# A nanobody against an EthD domain-containing protein

Target, an EthD domain-containing protein from Hypocreales: MAQVLIVYPSGPSFDLDYYLKKHMPLVSETWTSHGLLSWDVLTFQADAPYQVQATLYWESLEAFEKAAGQEGTAKIFADIPNYTTAQAVILKGKVVGKKSD

Starting nanobody, numbered sequentially along its chain: EVQLVESGGGLVKPGGSLRLSCAASGFTFSRYNMAWFRQAPGKEREFVSAIIFQVATVYADSVKGRFTISRDNAKNSLYLQMNSLRAEDTAVYYCAAIKSLSYLRPIVEDVDYWGQGTLVTVSS

Predicted structure:
Amino acid sequence: MAQVLIVYPSGPSFDLDYYLKKHMPLVSETWTSHGLLSWDVLTFQADAPYQVQATLYWESLEAFEKAAGQEGTAKIFADIPNYTTAQAVILKGKVVGKKSD
Amino acid sequence: EVQLVESGGGLVKPGGSLRLSCAASGFTFSRYNMAWFRQAPGKEREFVSAIIFQVATVYADSVKGRFTISRDNAKNSLYLQMNSLRAEDTAVYYCAAIKSLSYLRPIVEDVDYWGQGTLVTVSS
Repeated sequence: MAQVLIVYPSGPSFDLDYYLKKHMPLVSETWTSHGLLSWDVLTFQADAPYQVQATLYWESLEAFEKAAGQEGTAKIFADIPNYTTAQAVILKGKVVGKKSD
Repeated sequence: EVQLVESGGGLVKPGGSLRLSCAASGFTFSRYNMAWFRQAPGKEREFVSAIIFQVATVYADSVKGRFTISRDNAKNSLYLQMNSLRAEDTAVYYCAAIKSLSYLRPIVEDVDYWGQGTLVTVSS
């Protein structure tokens, strides 16, 4: 199990409605058959250094790297200017601990 | 031995075109993100364009619509088609290979291998 975090810095405008209604469904359509399990999107408190985070839950980091290299992925990156000019940070992680209640 | 060898630079008039090539060897080309950076005299090396995750193209705002990046994994080559050239495009252009990205727009600090550079001069 792996997580890929796409984190957008504060400052630039961010069209959250477009992101949730257009961009993230495109991500699902493109990557669900390639090992993307689920995603969530969160916002931060007003004075935080980051404004939006998408967490992509993947079967593995290898699955993410393979999916990202698919030709259909180009549409995902081409869509970014429609909701922000923020330069996203990419964090790729493996889950090394969990507590489920 | 890893090598990135740029070619195609030269002198061109404003409004002209050039095509840069970068021949890669000594690493698994298809496993790397590839980028072009440039450095004008007295200035810091700056991002121009990249292909990330093998398929996604990224451009600096100053070159968007004028430059086109492409790669050919079968030939281990990266290309930059530069159209509508301007005096401010004058710089040494560097091919860069990046295994792991910290940002969607590549930064100098993430580059694993640099080429030697090819000079592009845009002048009347």

All structures and changes in binding described here were computed, and none was measured.

Variant 1. The swap Q54S shortened a glutamine in the binder's CDR2 loop that only grazed G69, in a helix of the target. Predicted binding was essentially unchanged, and the starting sequence remained the working design. Serine made the same glancing contact, which suggested that the longer glutamine side chain had contributed little.

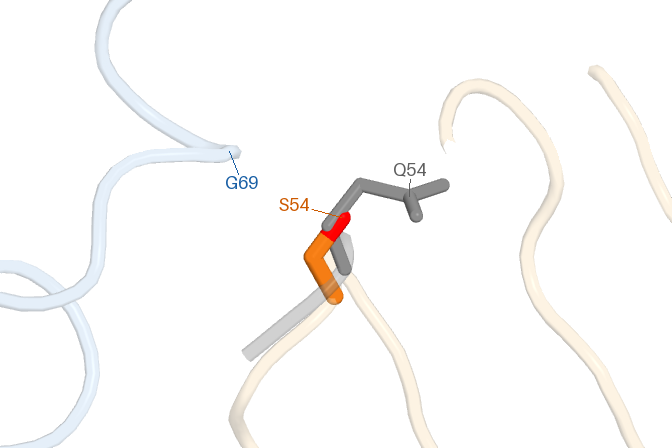
Binder swap Q54S beside target G69, with the old side chain in gray, the new one in orange and the target in blue. These views use one predicted model apiece and draw its polar contacts as dashes; the text counts only contacts that most of the models share.

Variant 2. In the binder's CDR3 loop, S102V replaced a serine whose backbone was hydrogen-bonded to the backbone of I90, in a strand of the target. The variant was expected to bind about as well as the working design and was not adopted. Valine kept the hydrogen bond, plausibly because a bond between main-chain atoms had no need of the serine hydroxyl.

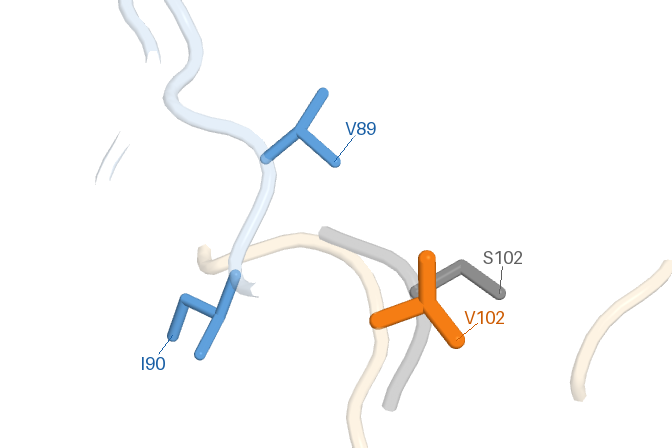
Binder swap S102V with target V89 and I90.

Variant 3. A56G removed the methyl group of a CDR2 alanine that rested against F77, a helical residue of the target. This variant was predicted to bind far more weakly, so alanine stayed. The glycine version could not be placed on the target with confidence. Loss of a small nonpolar contact with the aromatic ring may have been responsible, as may the extra freedom that glycine gives a backbone.

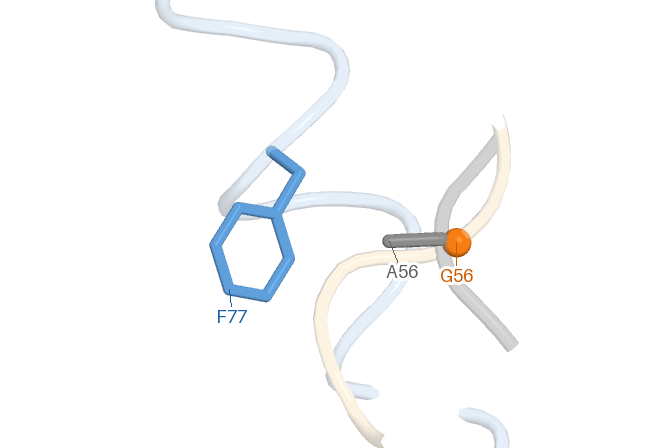
Binder swap A56G near target F77, with the variant laid onto the earlier design's pose.

Variant 4. Two swaps, Q54N and S102K, were made together. Binder Q54 had only brushed target G69, while binder S102 had paired its backbone with that of target I90. The combination was predicted to bind more tightly and became the working design. N54 made no consistent contact with the target, and K102 retained the same backbone hydrogen bond. These contacts did not explain the gain, and neither swap could be credited separately.

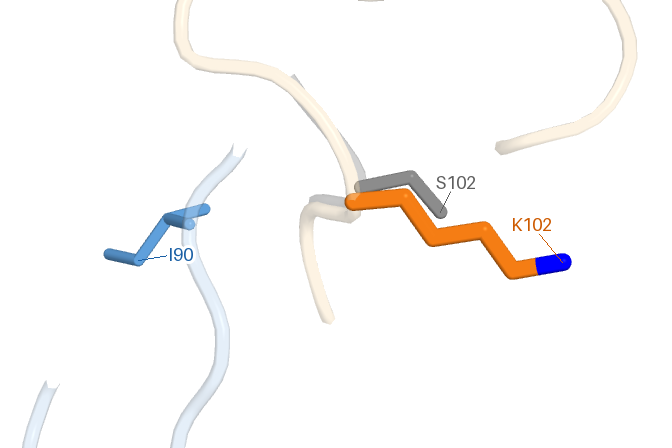
Binder swap S102K with target I90.

Variant 5. A56I put a larger, branched side chain in place of the binder alanine lying against target F77. The result was expected to be a much weaker binder and was set aside. No reliable bound arrangement emerged. Since glycine had also fared poorly, the likely reading was a closely fitted site, with use for a methyl group but too little room for isoleucine.

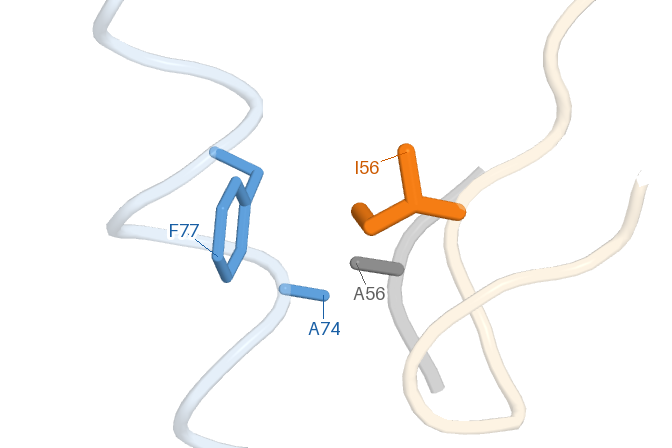
Binder swap A56I with target A74 and F77.

Variant 6. L104P and R105E changed neighboring residues of CDR3. Binder L104 had touched target F77, A88 and I90 and shared a main-chain hydrogen bond with A88, while binder R105 had leaned on Q87 in the same target loop as A88. With both swaps, the nanobody was predicted to bind far more weakly, and neither was kept. Its position on the target became uncertain. Proline lacks a backbone amide hydrogen and cannot reach as far as leucine, so it could have disturbed both bonding and packing. The charge reversal at 105 might also have contributed.

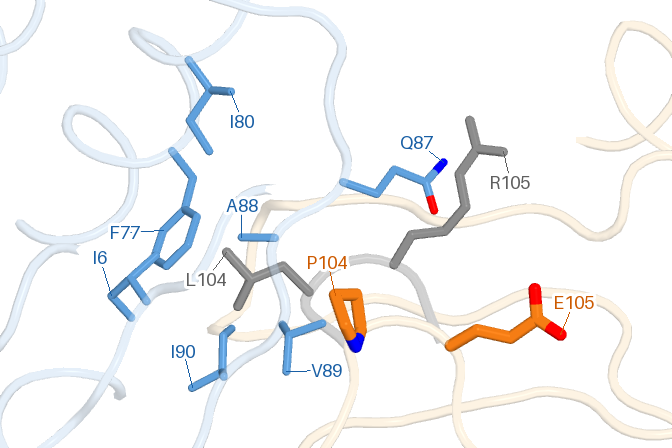
Binder swaps L104P and R105E among target I6, F77, I80, Q87, A88, V89 and I90.

Variant 7. N54H introduced an imidazole ring in place of a binder asparagine that had no lasting contact with the target. Much weaker binding was predicted, and the working design kept N54. The variant yielded no dependable complex, so contacts offered no explanation. Glutamine, serine and asparagine had all been accommodated here, which raised the possibility that a rigid ring fitted poorly into this part of CDR2.

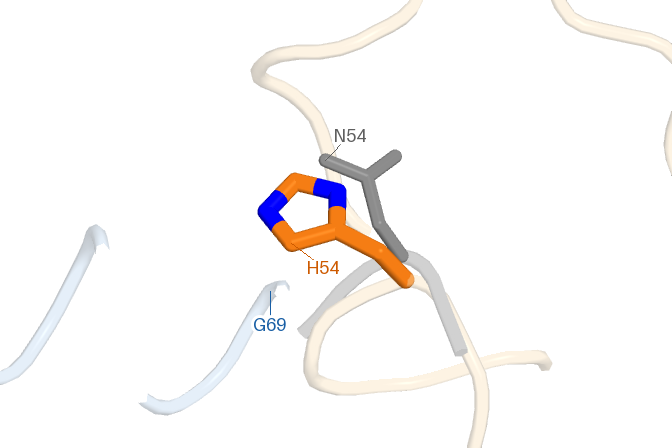
Binder swap N54H beside target G69.

Variant 8. Y103G removed the side chain of a CDR3 tyrosine that lay against V89 in the target strand. The variant was expected to be a far weaker binder, and tyrosine was retained. No binding geometry could be assigned with confidence. The swap probably took away useful nonpolar surface while loosening the chain between binder residues 102 and 104, both of which bonded to the target backbone.

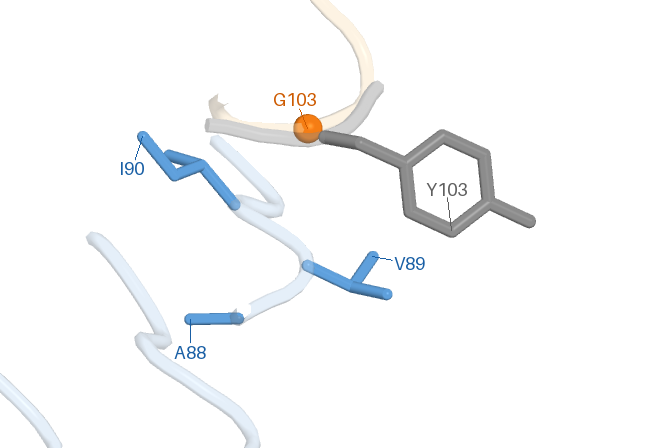
Binder swap Y103G with target A88, V89 and I90.

Variant 9. F53T exchanged a CDR2 phenylalanine, then in contact with target F64, A68 and F77, for a small side chain bearing a hydroxyl. This variant was predicted to bind more tightly and took over as the working design. T53 sat against target A68 and formed a hydrogen bond to its backbone. Contacts also shifted in CDR3: binder Y103 reached target Q87, binder L104 gained target I80 while losing I90, and binder R105 acquired a backbone hydrogen bond to Q87. Removing the bulky ring may have let both loops settle differently, with the new polar bonds outweighing the lost aromatic packing.

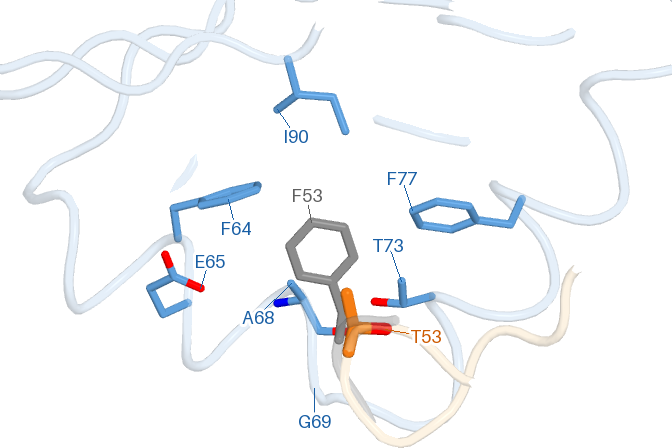
Binder swap F53T among target F64, E65, A68, G69, T73, F77 and I90.

Variant 10. K102Q and L104M were introduced as a pair. Binder K102 and L104 had formed main-chain hydrogen bonds with target I90 and A88, respectively, and the leucine side chain had nestled against target F77 and I80. The pair gave what was expected to be a much weaker binder, leaving the working design as it was. The complex was too uncertain for new contacts to be read. Flexible, unbranched methionine may have matched the nonpolar patch less well than leucine, but the loss of lysine could equally have mattered.

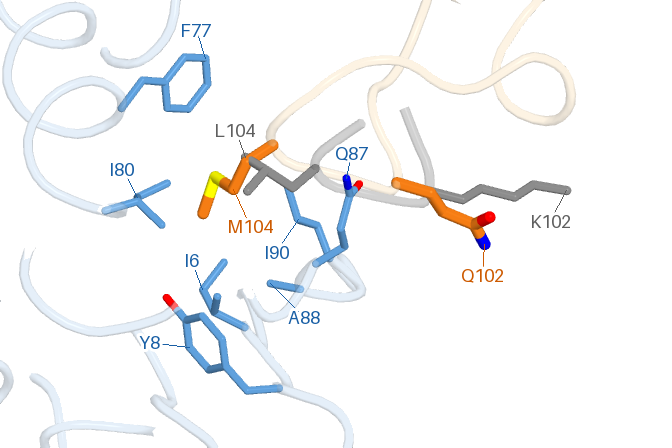
Binder swaps L104M and K102Q among target I6, Y8, F77, I80, Q87, A88 and I90.

Variant 11. I52V trimmed one carbon from a CDR2 isoleucine that touched target F77. The trimmed nanobody was expected to be a stronger binder, and the swap was carried forward into the working design. Valine still touched F77, so the contacts alone did not account for the improvement. A shorter side chain with the same branching near the backbone may simply have fitted more comfortably beside the ring.

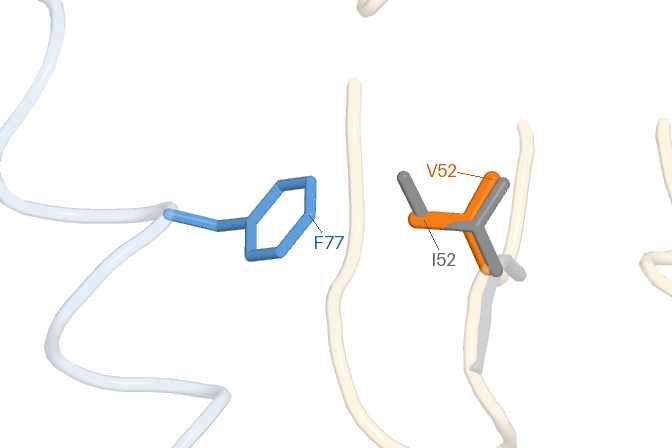
Binder swap I52V against target F77.

Variant 12. R105Q replaced the binder arginine that made a backbone hydrogen bond to target Q87 with a shorter, neutral residue. The variant was predicted to bind much more weakly, and arginine stayed. Yet Q105 preserved that bond, added another hydrogen bond to Q87 and packed against it, so the local contacts did not explain the loss. Arginine's charge or its influence on the loop's shape might have been important, an idea consistent with the earlier paired variant containing R105E.

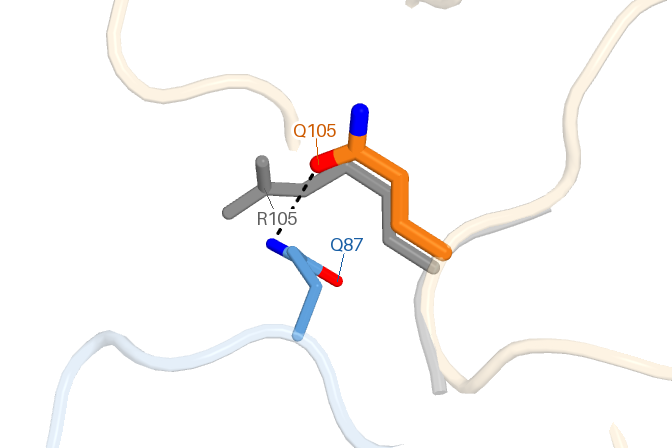
Binder swap R105Q with target Q87.

Variant 13. A56G was tried again, now in a binder carrying V52, T53, N54 and K102, where the alanine still lay against target F77. The prediction was for far weaker binding than in the working design, and the swap was dropped. As before, no trustworthy placement on the target was found. The preference for alanine apparently persisted despite the remodelling of nearby CDR2 positions.

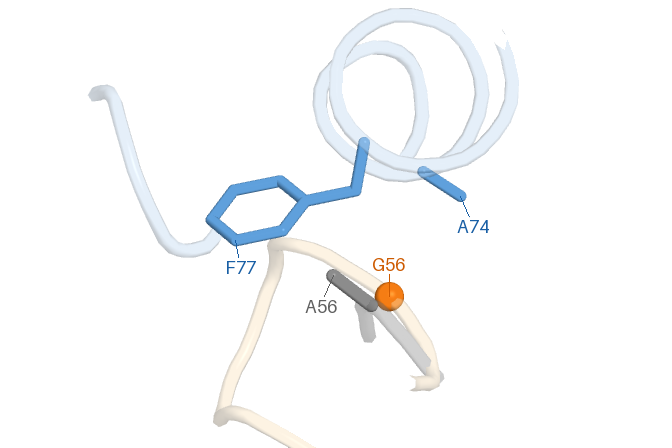
Binder swap A56G near target A74 and F77, with the variant superimposed on the earlier design's pose.

Variant 14. K102L substituted a nonpolar side chain for the binder lysine whose main chain bonded to target I90. Leucine was expected to make the nanobody a far weaker binder, so lysine remained. The variant had no well-defined bound position. Nonpolar character alone seemed an inadequate explanation, because valine had earlier replaced serine without apparent cost. Leucine's particular shape may have been unsuitable, or lysine may have supplied a benefit that the backbone contact did not reveal.

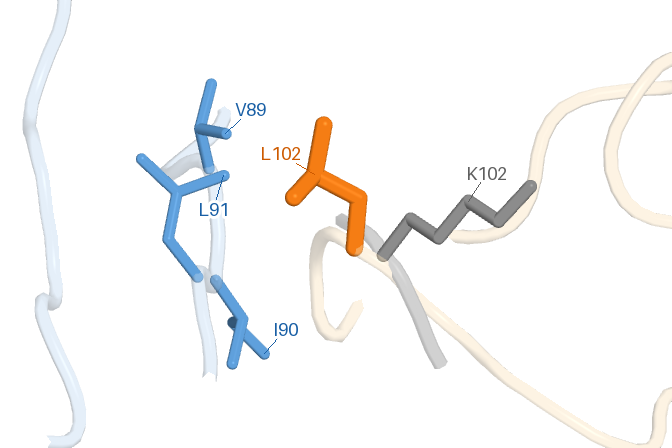
Binder swap K102L near target V89, I90 and L91, with the variant laid onto the earlier design's pose.

Variant 15. V55I lengthened a CDR2 valine that fitted against target G69, Q70 and T73. The variant was predicted to bind more weakly and was not taken forward. Isoleucine kept only the contact with G69. Its extra carbon probably prevented it from seating as closely along this stretch of helix and loop, so that a larger side chain touched less of the target.

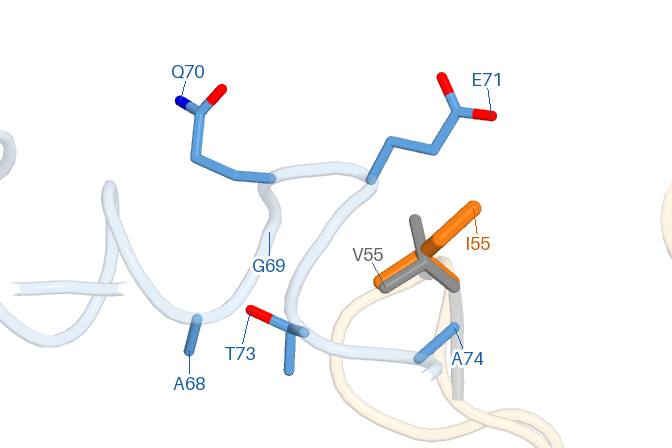
Binder swap V55I with target A68, G69, Q70, E71, T73 and A74.

Variant 16. V55P placed proline at the same binder position, where valine met target G69, Q70 and T73. A much weaker binder was expected from this swap, and valine was kept. How the variant would sit on the target could not be resolved. Proline is close to valine in size, but its ring restricts the backbone and removes the amide hydrogen, either of which could have distorted CDR2.

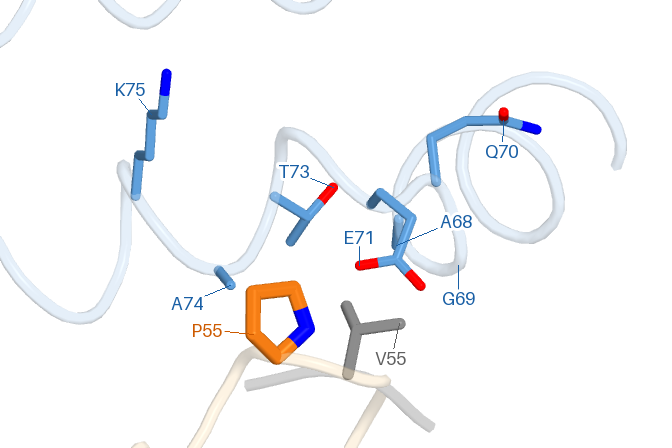
Binder swap V55P near target A68 to E71 and T73 to K75, with the variant overlaid on the earlier design's pose.

Variant 17. Y103L exchanged the binder tyrosine, which by now contacted both Q87 and V89 of the target, for an aliphatic residue. The nanobody was predicted to bind far more weakly, and the working design retained tyrosine. No convincing complex was obtained. Taken with Y103G, this suggested that nonpolar bulk alone was insufficient and that tyrosine's flat ring, reach or hydroxyl mattered.

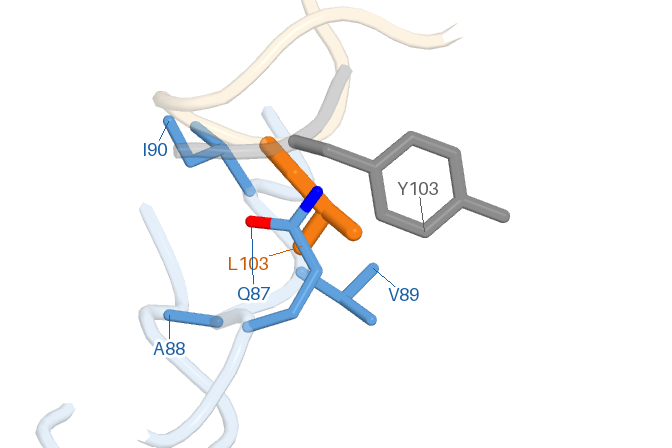
Binder swap Y103L near target Q87, A88, V89 and I90, with the variant superimposed on the earlier design's pose.

The best design overall was variant 11, which carried I52V, F53T, Q54N and S102K. It was predicted to bind far more tightly than the starting nanobody, although confidence in its modelled interface was only moderate.

Final nanobody: EVQLVESGGGLVKPGGSLRLSCAASGFTFSRYNMAWFRQAPGKEREFVSAIVTNVATVYADSVKGRFTISRDNAKNSLYLQMNSLRAEDTAVYYCAAIKSLKYLRPIVEDVDYWGQGTLVTVSS

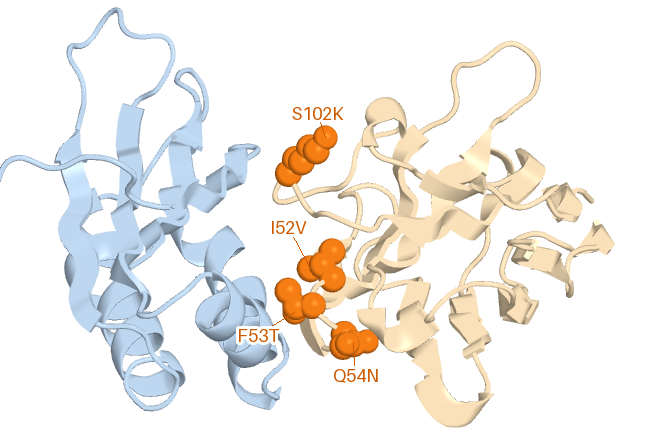
The whole final complex, with the target in pale blue, the binder in pale orange and the side chains that differ from the start as orange spheres.

The predictions favored a binder that met the target's helical surface with compact CDR2 side chains. Binder V52 and A56 lay against target F77, binder T53 offered a hydrogen bond to the backbone of target A68, and binder V55 fitted along target G69, Q70 and T73. Size appeared to matter closely: valine was preferred to isoleucine at 52 and 55, threonine to phenylalanine at 53, and alanine to both glycine and isoleucine at 56. Binder position 54 made little contact and accommodated serine or an amide side chain, but histidine was disfavored.

In CDR3, the predictions favored main-chain hydrogen bonds from binder positions 102 and 104 to target I90 and A88, with packing around them. Binder L101, which was never varied, touched target I90, tyrosine at 103 covered target Q87 and V89, and leucine at 104 met target F77, I80 and A88. Lysine at 102 and arginine at 105 were preferred even though neither showed a salt bridge. The swaps to avoid on this evidence also included proline at 55, leucine at 102, glycine or leucine at 103, and glutamine at 105. Keeping leucine at 104 looked prudent as well, although its replacements were tested only alongside other swaps.